User: One arginine stands out on this target, a type II toxin-antitoxin system RelE/ParE family toxin from Eggerthellaceae. It sits in a loop at the binding site, facing two acids on a 90-residue minibinder. Here are the two chains.
Target sequence: MASDCVVLESAREEVEGIVEYLLAVSDGPSAARSFLDSFEALLREIAANPSLHALSRLPEIAALGYRAAFMGRYAVLYFERDGRVFVAHVFHQRRDYARLV
Starting binder sequence: MTILERFFAAVDAAKTPSDLYDAMDDFNMDLLEGPEDEDVEDVELDLSDELEFEISDLQIEMGRGGENAEAAKDKAVEILRDWYNENYAQ

The predicted pose of the binder on its target:
């Protein structure tokens, strides 16, 4: 069983942007720290049980094998390939998600 | 029935940690890609960032099963119902 997720460059950049945002708008680093802690916990969950979260209900996204897991208002889009989990996106808003189609 | 109404109906109907786990995923999937009749921002739960991440961590515990899953469900229900009562009990 794969022990860790592969975070693709697209998702890594999105996480970095979210962390920068949270540091800028919150009353110190606690929100950013909570986000990162929750993200790491979620990555462990999906690595252990990739099928726990449903496939996208949008046919084009589902055809890519994308599932969505959620942490607060953020969606983590991931897929499984060759027994490994790949995290492709971390989105805050529906508008960002709509760009995938 | 609105996305929020469907969510709290599912929260009220949930009997097991798995029930609430699925209700939360369904709610969040509806927010992400569900039917767009109105601005989905209006149905977003207005929780603090820490509380939103706490609820996500509780969902993870519910997904694990085991001894802590029932307590995690109860705590998540408490948080969600407190929010509902603050915002919709008027």
């Amino acid at each position: 069983m794969a022990s860790d997720c592969v975070v693709l460059e697209s998702a890594r950049e999105e996480v970095e942007g979210i962390v920068e945002y949270l540091l800028a708008v919150s009353d110190g680093p606690s929100a950013a720290r909570s986000f990162l802690d929750s993200f790491e916990a979620l990555l462990r969950e999906i690595a252990a049980n990739p099928s726990l979260h449903a496939l996208s209900r949008l046919p084009e996204i589902a055809a890519l094998g994308y599932r969505a897991a959620f942490m607060g208002r953020y969606a983590v889009l991931y897929f499984e390939r060759d027994g490994r989990v790949f995290v492709a996106h971390v989105f805050h808003q529906r508008r960002d998600y709509a760009r995938l189609v | 029935m609105t996305i929020l109404e469907r969510f709290f109906a599912a929260v009220d109907a949930a009997k097991t940690p798995s029930d609430l786990y699925d209700a939360m995923d369904d709610f969040n999937m509806d927010l992400l890609e569900g039917p767009e009749d109105e601005d989905v921002e209006d149905v977003e739960l207005d929780l603090s960032d820490e509380l939103e991440f706490e609820i996500s961590d509780l969902q993870i515990e519910m997904g694990r099963g085991g001894e802590n899953a029932e307590a995690a469900k109860d705590k998540a229900v408490e948080i969600l119902r407190d929010w509902y009562n603050e915002n919709y009990a008027q």
Which arginine is it, and what surrounds it?

Advisor: It is the target's R57. The target's R73 and R94 add more positive charge, F70 and Y97 offer aromatic surface, and E45 is an acid near one edge. The binder meets this site mostly with helix 2, which includes residues 21 to 33, and helix 4, which includes 49 to 60. Structures and binding outcomes alike are computed here; none is measured in a lab.

User: Round one is D26Y. D26, on the binder's helix 2, forms a salt bridge with the target's R57. Does the change compromise predicted binding relative to the running best, which is still the starting design?

Advisor: Yes, it is predicted to compromise it, so the start remains the running best. Y26 finds no steady partner on the target. Tyrosine has no negative charge to offer R57, which may be part of the cost.

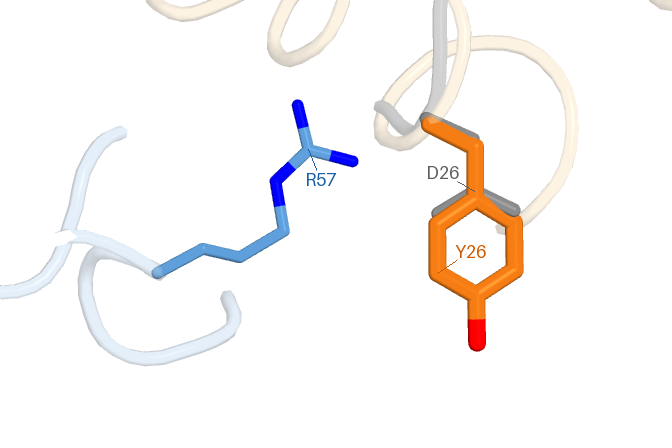
Close-up of D26Y, with the old side chain in gray, the new one in orange and the target's R57 in blue. The close-ups each come from a single predicted structure, whose polar contacts are dashed; only those that persist from model to model count as bonds in the text.

User: Next, E33W. E33 sits near the end of helix 2, where its side chain hydrogen-bonds to the target's S56 and Y97 and to the backbone of R57, and also packs against S56, R57, L58 and Y97. What's the likely effect?

Advisor: Likely a large loss in predicted binding, and the change is dropped. The model gives no dependable placement for W33, so its new contacts can't be read. A plausible reason is that tryptophan cannot replace the carboxylate in that hydrogen-bonding network.

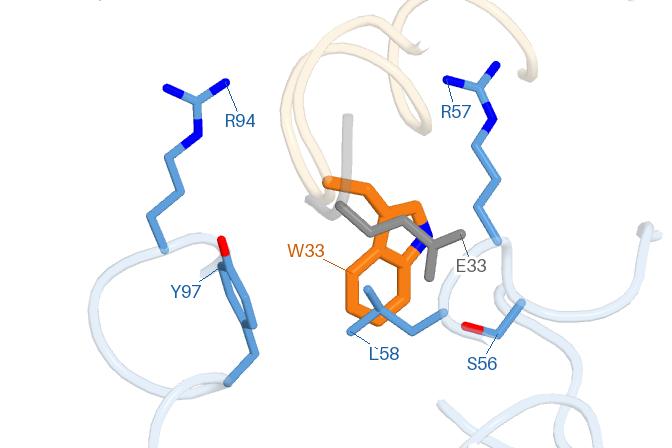
Close-up of E33W with the target's S56, R57, L58, R94 and Y97.

User: Back to position 26, now with D26N. The aspartate again starts with its salt bridge to the target's R57. What consequence does this change have for binding?

Advisor: None to speak of; predicted binding is about unchanged, and D26 stays. N26 makes only slight contact with R57. Asparagine is close to aspartate in size and still polar, so losing the charge alone seems tolerable here.

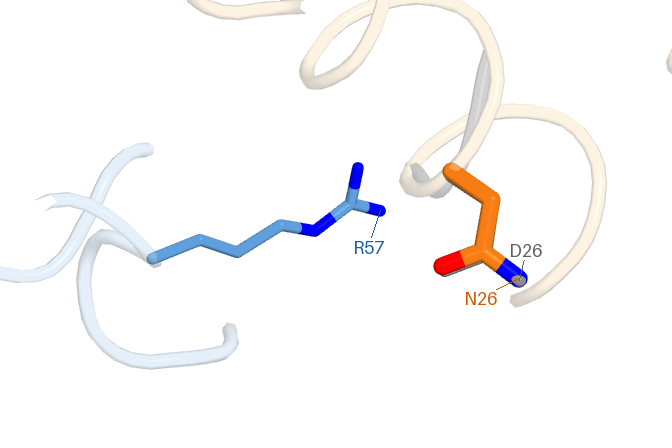
Close-up of D26N beside the target's R57.

User: Now helix 4 and E52A. E52 packs on the target's G72 and R73, forms a salt bridge with R73 and hydrogen-bonds to its backbone. Compared with the running best, does the E52A version improve predicted binding?

Advisor: No, it is predicted to be about on a par, so E52 stays. A52 keeps only the packing on G72. Other binder residues pick up contacts, with L45's backbone hydrogen-bonding to R73 and F53 packing on G72, which may offset the lost charge pair.

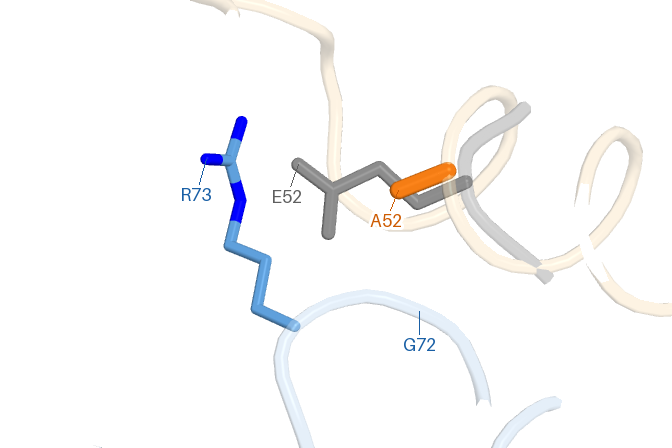
Close-up of E52A with the target's G72 and R73.

User: E36D is next. E36 lies in the loop after helix 2 and makes only marginal contact with the target's R94. Gain, loss or neutral?

Advisor: Neutral, by prediction, and the running best is unchanged. D36 does form a salt bridge with R94, but that brings no clear benefit. Both residues are acids, so the charge facing R94 is the same.

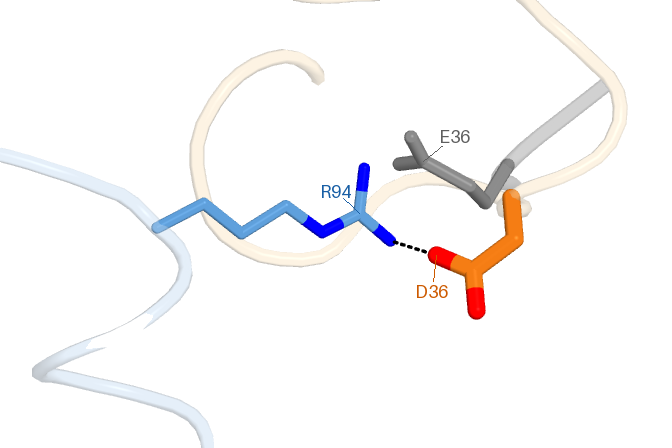
Close-up of E36D near the target's R94.

User: quick q: does D30E make the binder bind the target better? D30, on helix 2, has a salt bridge with the target's R57, and its backbone hydrogen-bonds to R94.

Advisor: No, predicted binding stays about the same, and D30 is kept. E30 has only loose contact with R57 and R94. The negative charge survives the change, which may be why little is lost.

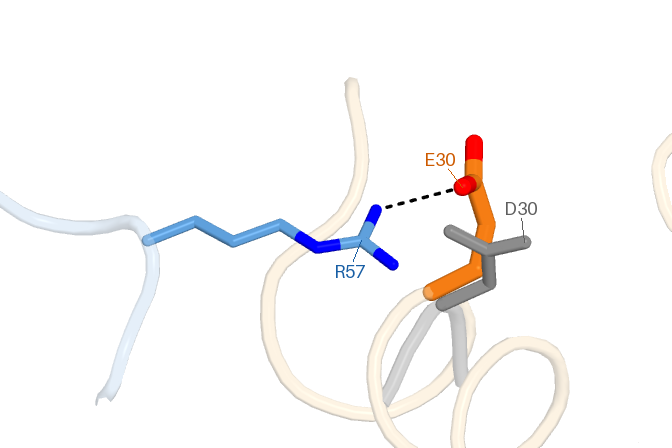
Close-up of D30E with the target's R57.

User: Then L32W. L32 is on helix 2 and packs against the target's F70, A75 and Y97. Does the change compromise predicted binding?

Advisor: No, it's a predicted improvement, and L32W is carried forward. W32 covers far more of the target: F70, Y74, A75, F91, H92, Q93, R94 and Y97, with a backbone hydrogen bond to R94. A large aromatic side chain probably suits this aromatic-rich patch better than leucine.

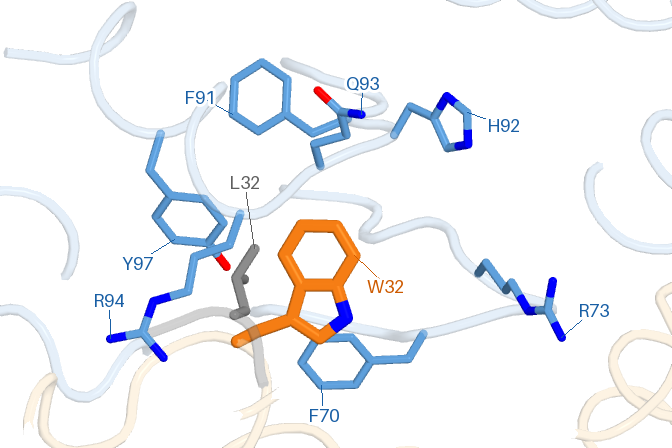
Close-up of L32W with the target's F70, R73, F91, H92, Q93, R94 and Y97.

User: With W32 in place, the next change is Y21E. Y21, early in helix 2, hydrogen-bonds to the target's E45 and H53 and packs on E45, L52 and H53. What's the likely effect?

Advisor: Likely a loss in predicted binding, so Y21 stays. E21 puts one acid close to another, the target's E45. Repulsion between like charges is a reasonable explanation, along with the loss of the aromatic ring.

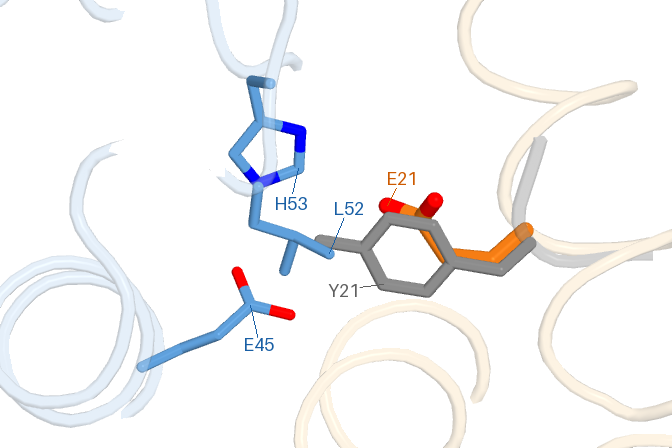
Close-up of Y21E with the target's E45, L52 and H53.

User: Y21K reverses that charge, replacing the same tyrosine and its contacts with E45, L52 and H53. What consequence does it have for binding?

Advisor: Predicted binding becomes much weaker, and the change is not kept. K21 packs only on the target's L52 and makes no contact with E45, although the binder's R64 now forms a salt bridge with that acid. An opposite charge evidently doesn't make up for what tyrosine provides.

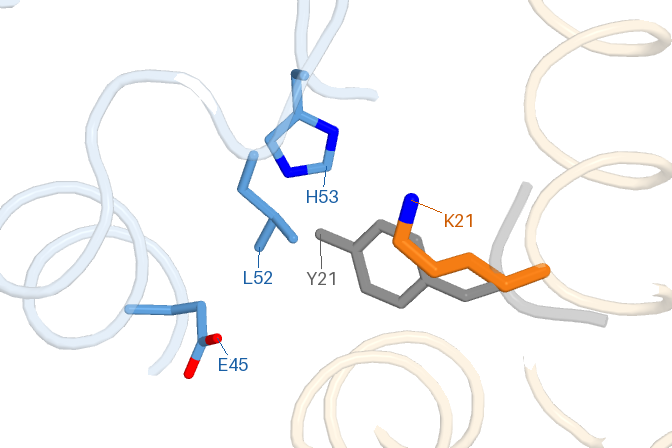
Close-up of Y21K with the target's E45, L52 and H53.

User: Y21L takes the greasy route at the same position, giving up the same tyrosine contacts. Set against the running best, has predicted binding improved?

Advisor: No, it declines sharply in the prediction, and Y21 remains. L21 has no steady contact with the target. Leucine lacks both the ring and the hydroxyl, so tyrosine's mix of aromatic and polar character is probably what counts here.

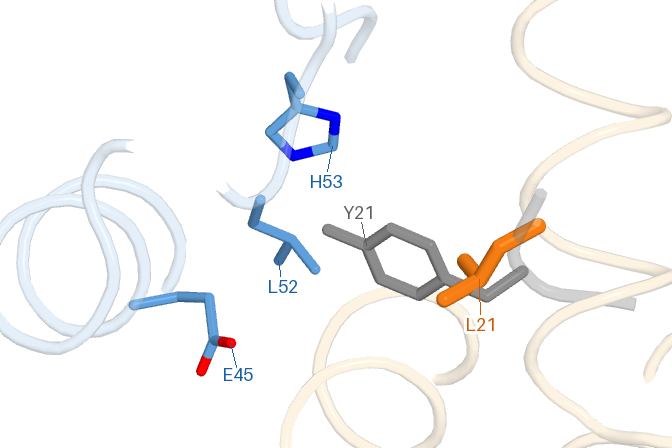
Close-up of Y21L with the target's E45, L52 and H53.

User: Label E44D as gain, loss or neutral. E44 is on the short helix 3 and has no steady contact with the target.

Advisor: Gain, by prediction, and the running best now carries L32W + E44D. Yet D44 has no steady target contact either, and W32 loses its backbone hydrogen bond to R94. The contacts don't explain this result.

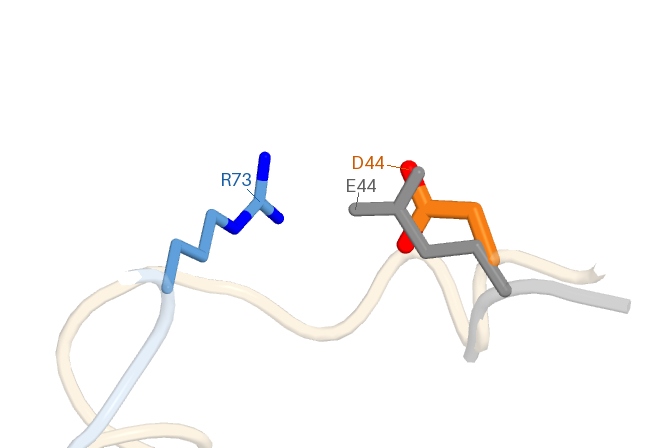
Close-up of E44D with the target's R73.

User: quick q: does M29Y improve binding on top of that? M29, on helix 2, packs on the target's R57, A68 and F70.

Advisor: No, it is predicted to bind worse, so M29 stays. That is despite Y29 packing on A54, S56, R57, A68 and F70 and hydrogen-bonding to the backbones of A54 and A68. Meanwhile D26 loses its salt bridge with R57, which might contribute, but a longer list of contacts clearly doesn't guarantee a better prediction.

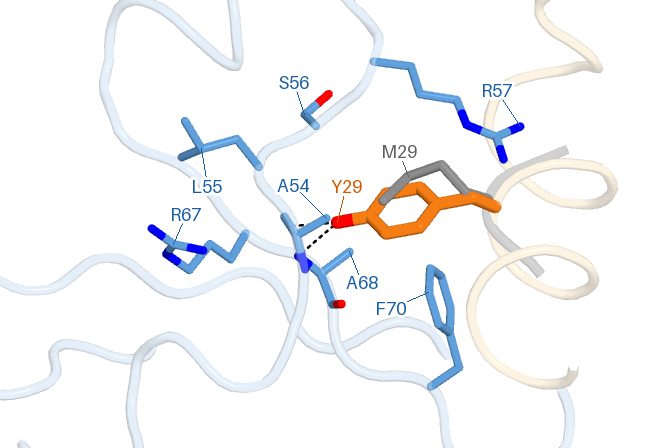
Close-up of M29Y with the target's A54, L55, S56, R57, R67, A68 and F70.

User: D26Y returns, this time on the L32W + E44D design. D26 still pairs with the target's R57. Does the change compromise binding in this setting?

Advisor: Yes, by a large margin in the prediction, and D26 is retained. Y26 makes only glancing contact with R57. Since asparagine was roughly neutral in the earlier background, tyrosine's bulk may matter more than the missing charge.

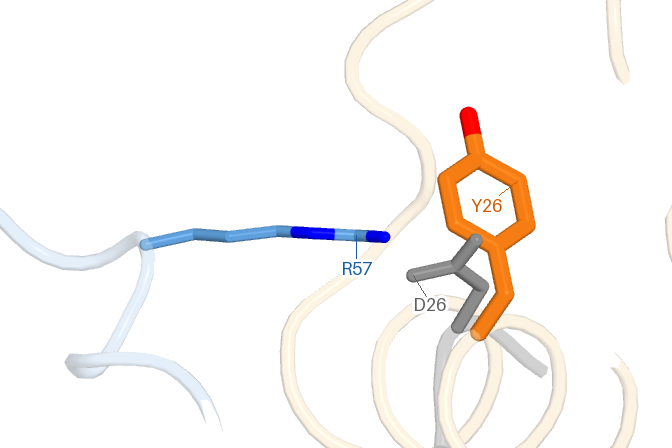
Close-up of D26Y, tried on the later design, with the target's R57.

User: What's the likely effect of L47M? L47 is in the loop before helix 4, and its backbone hydrogen-bonds to the target's R73.

Advisor: Likely a loss in predicted binding, so L47 stays. M47 keeps that backbone hydrogen bond. Elsewhere, D26 loses its salt bridge with R57 while E36 gains one, so the contacts give no clear reason.

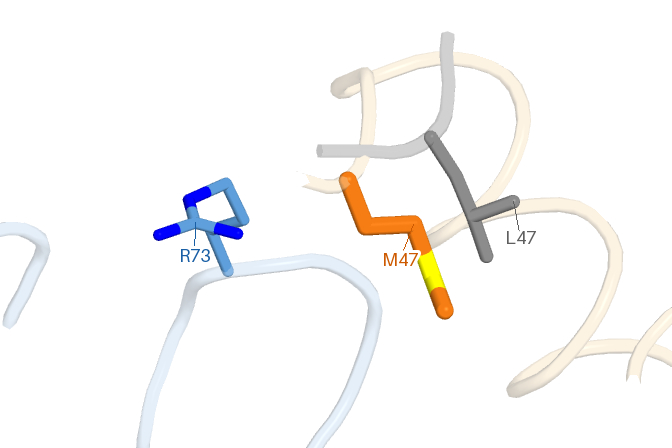
Close-up of L47M with the target's R73.

User: W32S revisits an earlier gain. W32 now packs against the target's F70, Y74, A75, F91, H92, Q93, R94 and Y97. What does serine do to binding?

Advisor: Predicted binding becomes far weaker, and W32 is kept. S32 packs only on Y97. A small polar side chain leaves most of the aromatic patch uncovered, which is the likely reason.

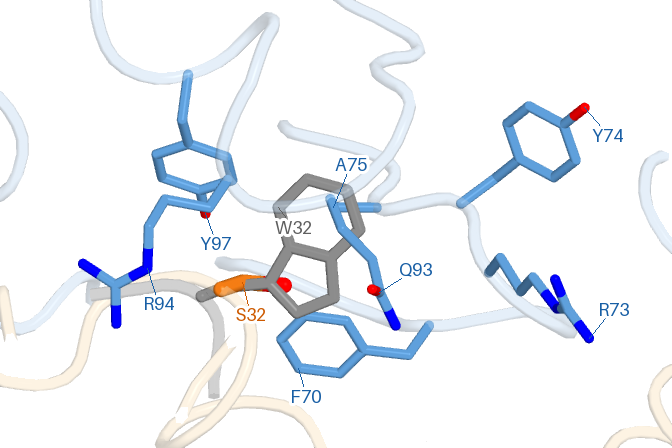
Close-up of W32S with the target's F70, R73, Y74, A75, Q93, R94 and Y97.

User: Next door is L31V. L31's backbone hydrogen-bonds to the target's R94. Is the V31 version better than the running best?

Advisor: No, predicted binding declines, and L31 stays. V31 keeps the same backbone hydrogen bond, and small contacts are even gained nearby, so the contacts leave this loss unexplained.

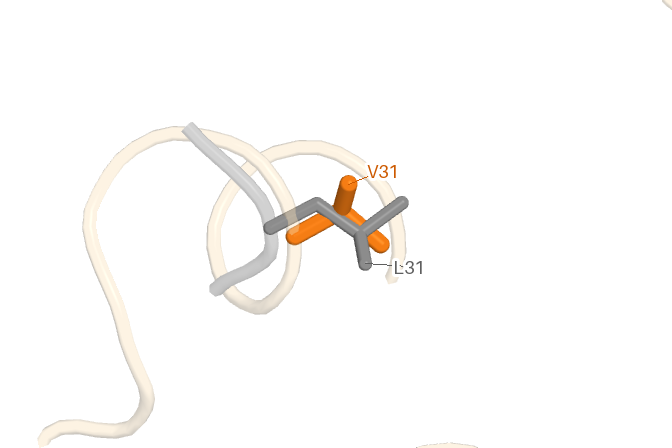
Close-up of L31V, where no target residue is close enough to be drawn.

User: E52A comes round again, now on L32W + E44D. E52 packs on the target's G72 and R73 and has a salt bridge with R73. Gain, loss or neutral?

Advisor: Gain, by prediction, and E52A is carried forward. A52 still packs on G72 and R73. D44 now makes a backbone hydrogen bond to R73 and a salt bridge with R94. Perhaps D44 supplies charge that makes E52 dispensable, which would fit the neutral result before E44D was present.

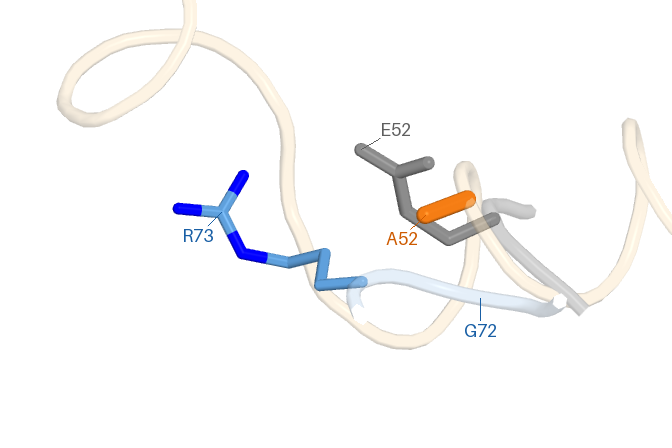
Close-up of E52A, tried on the later design, with the target's G72 and R73.

User: quick q: does E33K help the new running best? E33 hydrogen-bonds to the target's S56 and Y97 and to R57's backbone, and packs on S56, L58 and Y97.

Advisor: No, it is predicted to bind far worse, and E33 stays. K33 has no reliable modelled placement. Turning an acid into a base beside R57 probably invites repulsion.

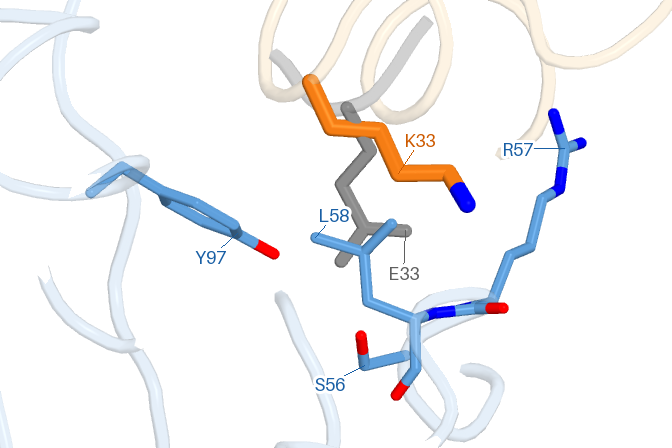
Close-up of E33K, laid onto the earlier design's pose, with the target's S56, R57, L58 and Y97.

User: So which design is the overall best?

Advisor: The one carrying L32W + E44D + E52A, predicted to bind far better than the start.
Final binder sequence: MTILERFFAAVDAAKTPSDLYDAMDDFNMDLWEGPEDEDVEDVDLDLSDELAFEISDLQIEMGRGGENAEAAKDKAVEILRDWYNENYAQ

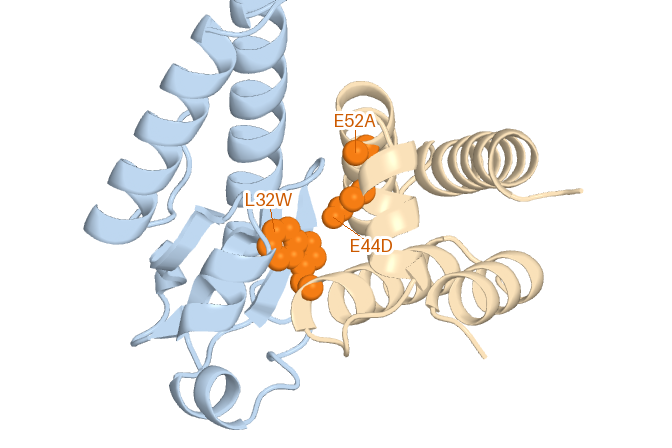
The whole final complex, with the target in pale blue, the binder in pale orange and the side chains that differ from the start as orange spheres.

User: What does this target want from a binder?

Advisor: The predictions favor a broad aromatic at binder position 32, lying over the target's F70, F91 and Y97; tryptophan beats leucine, and serine fares badly. They favor tyrosine at 21, near E45, L52 and H53, where an acid, a base and a plain greasy residue all lose. Glutamate at 33 looks hard to replace, since neither tryptophan nor lysine is tolerated.

Around the arginines, acids are useful but not equally critical. Position 26 accepts aspartate or asparagine but not tyrosine, and 30 and 36 accept either acid. At 44, aspartate is favored over glutamate, though its benefit appears before any contact explains it. Alanine at 52 is neutral in the starting design and helpful only after L32W + E44D; which of those two matters isn't isolated.

Methionine at 29 and leucine at 31 and 47 are each preferred to the one alternative tried, for reasons that remain unclear. F53, S56, D57 and I60 also line the modelled interface, but no round tests them. The main things to avoid are a small polar residue at 32, bulk at 26, and losing the acid at 33 or the tyrosine at 21.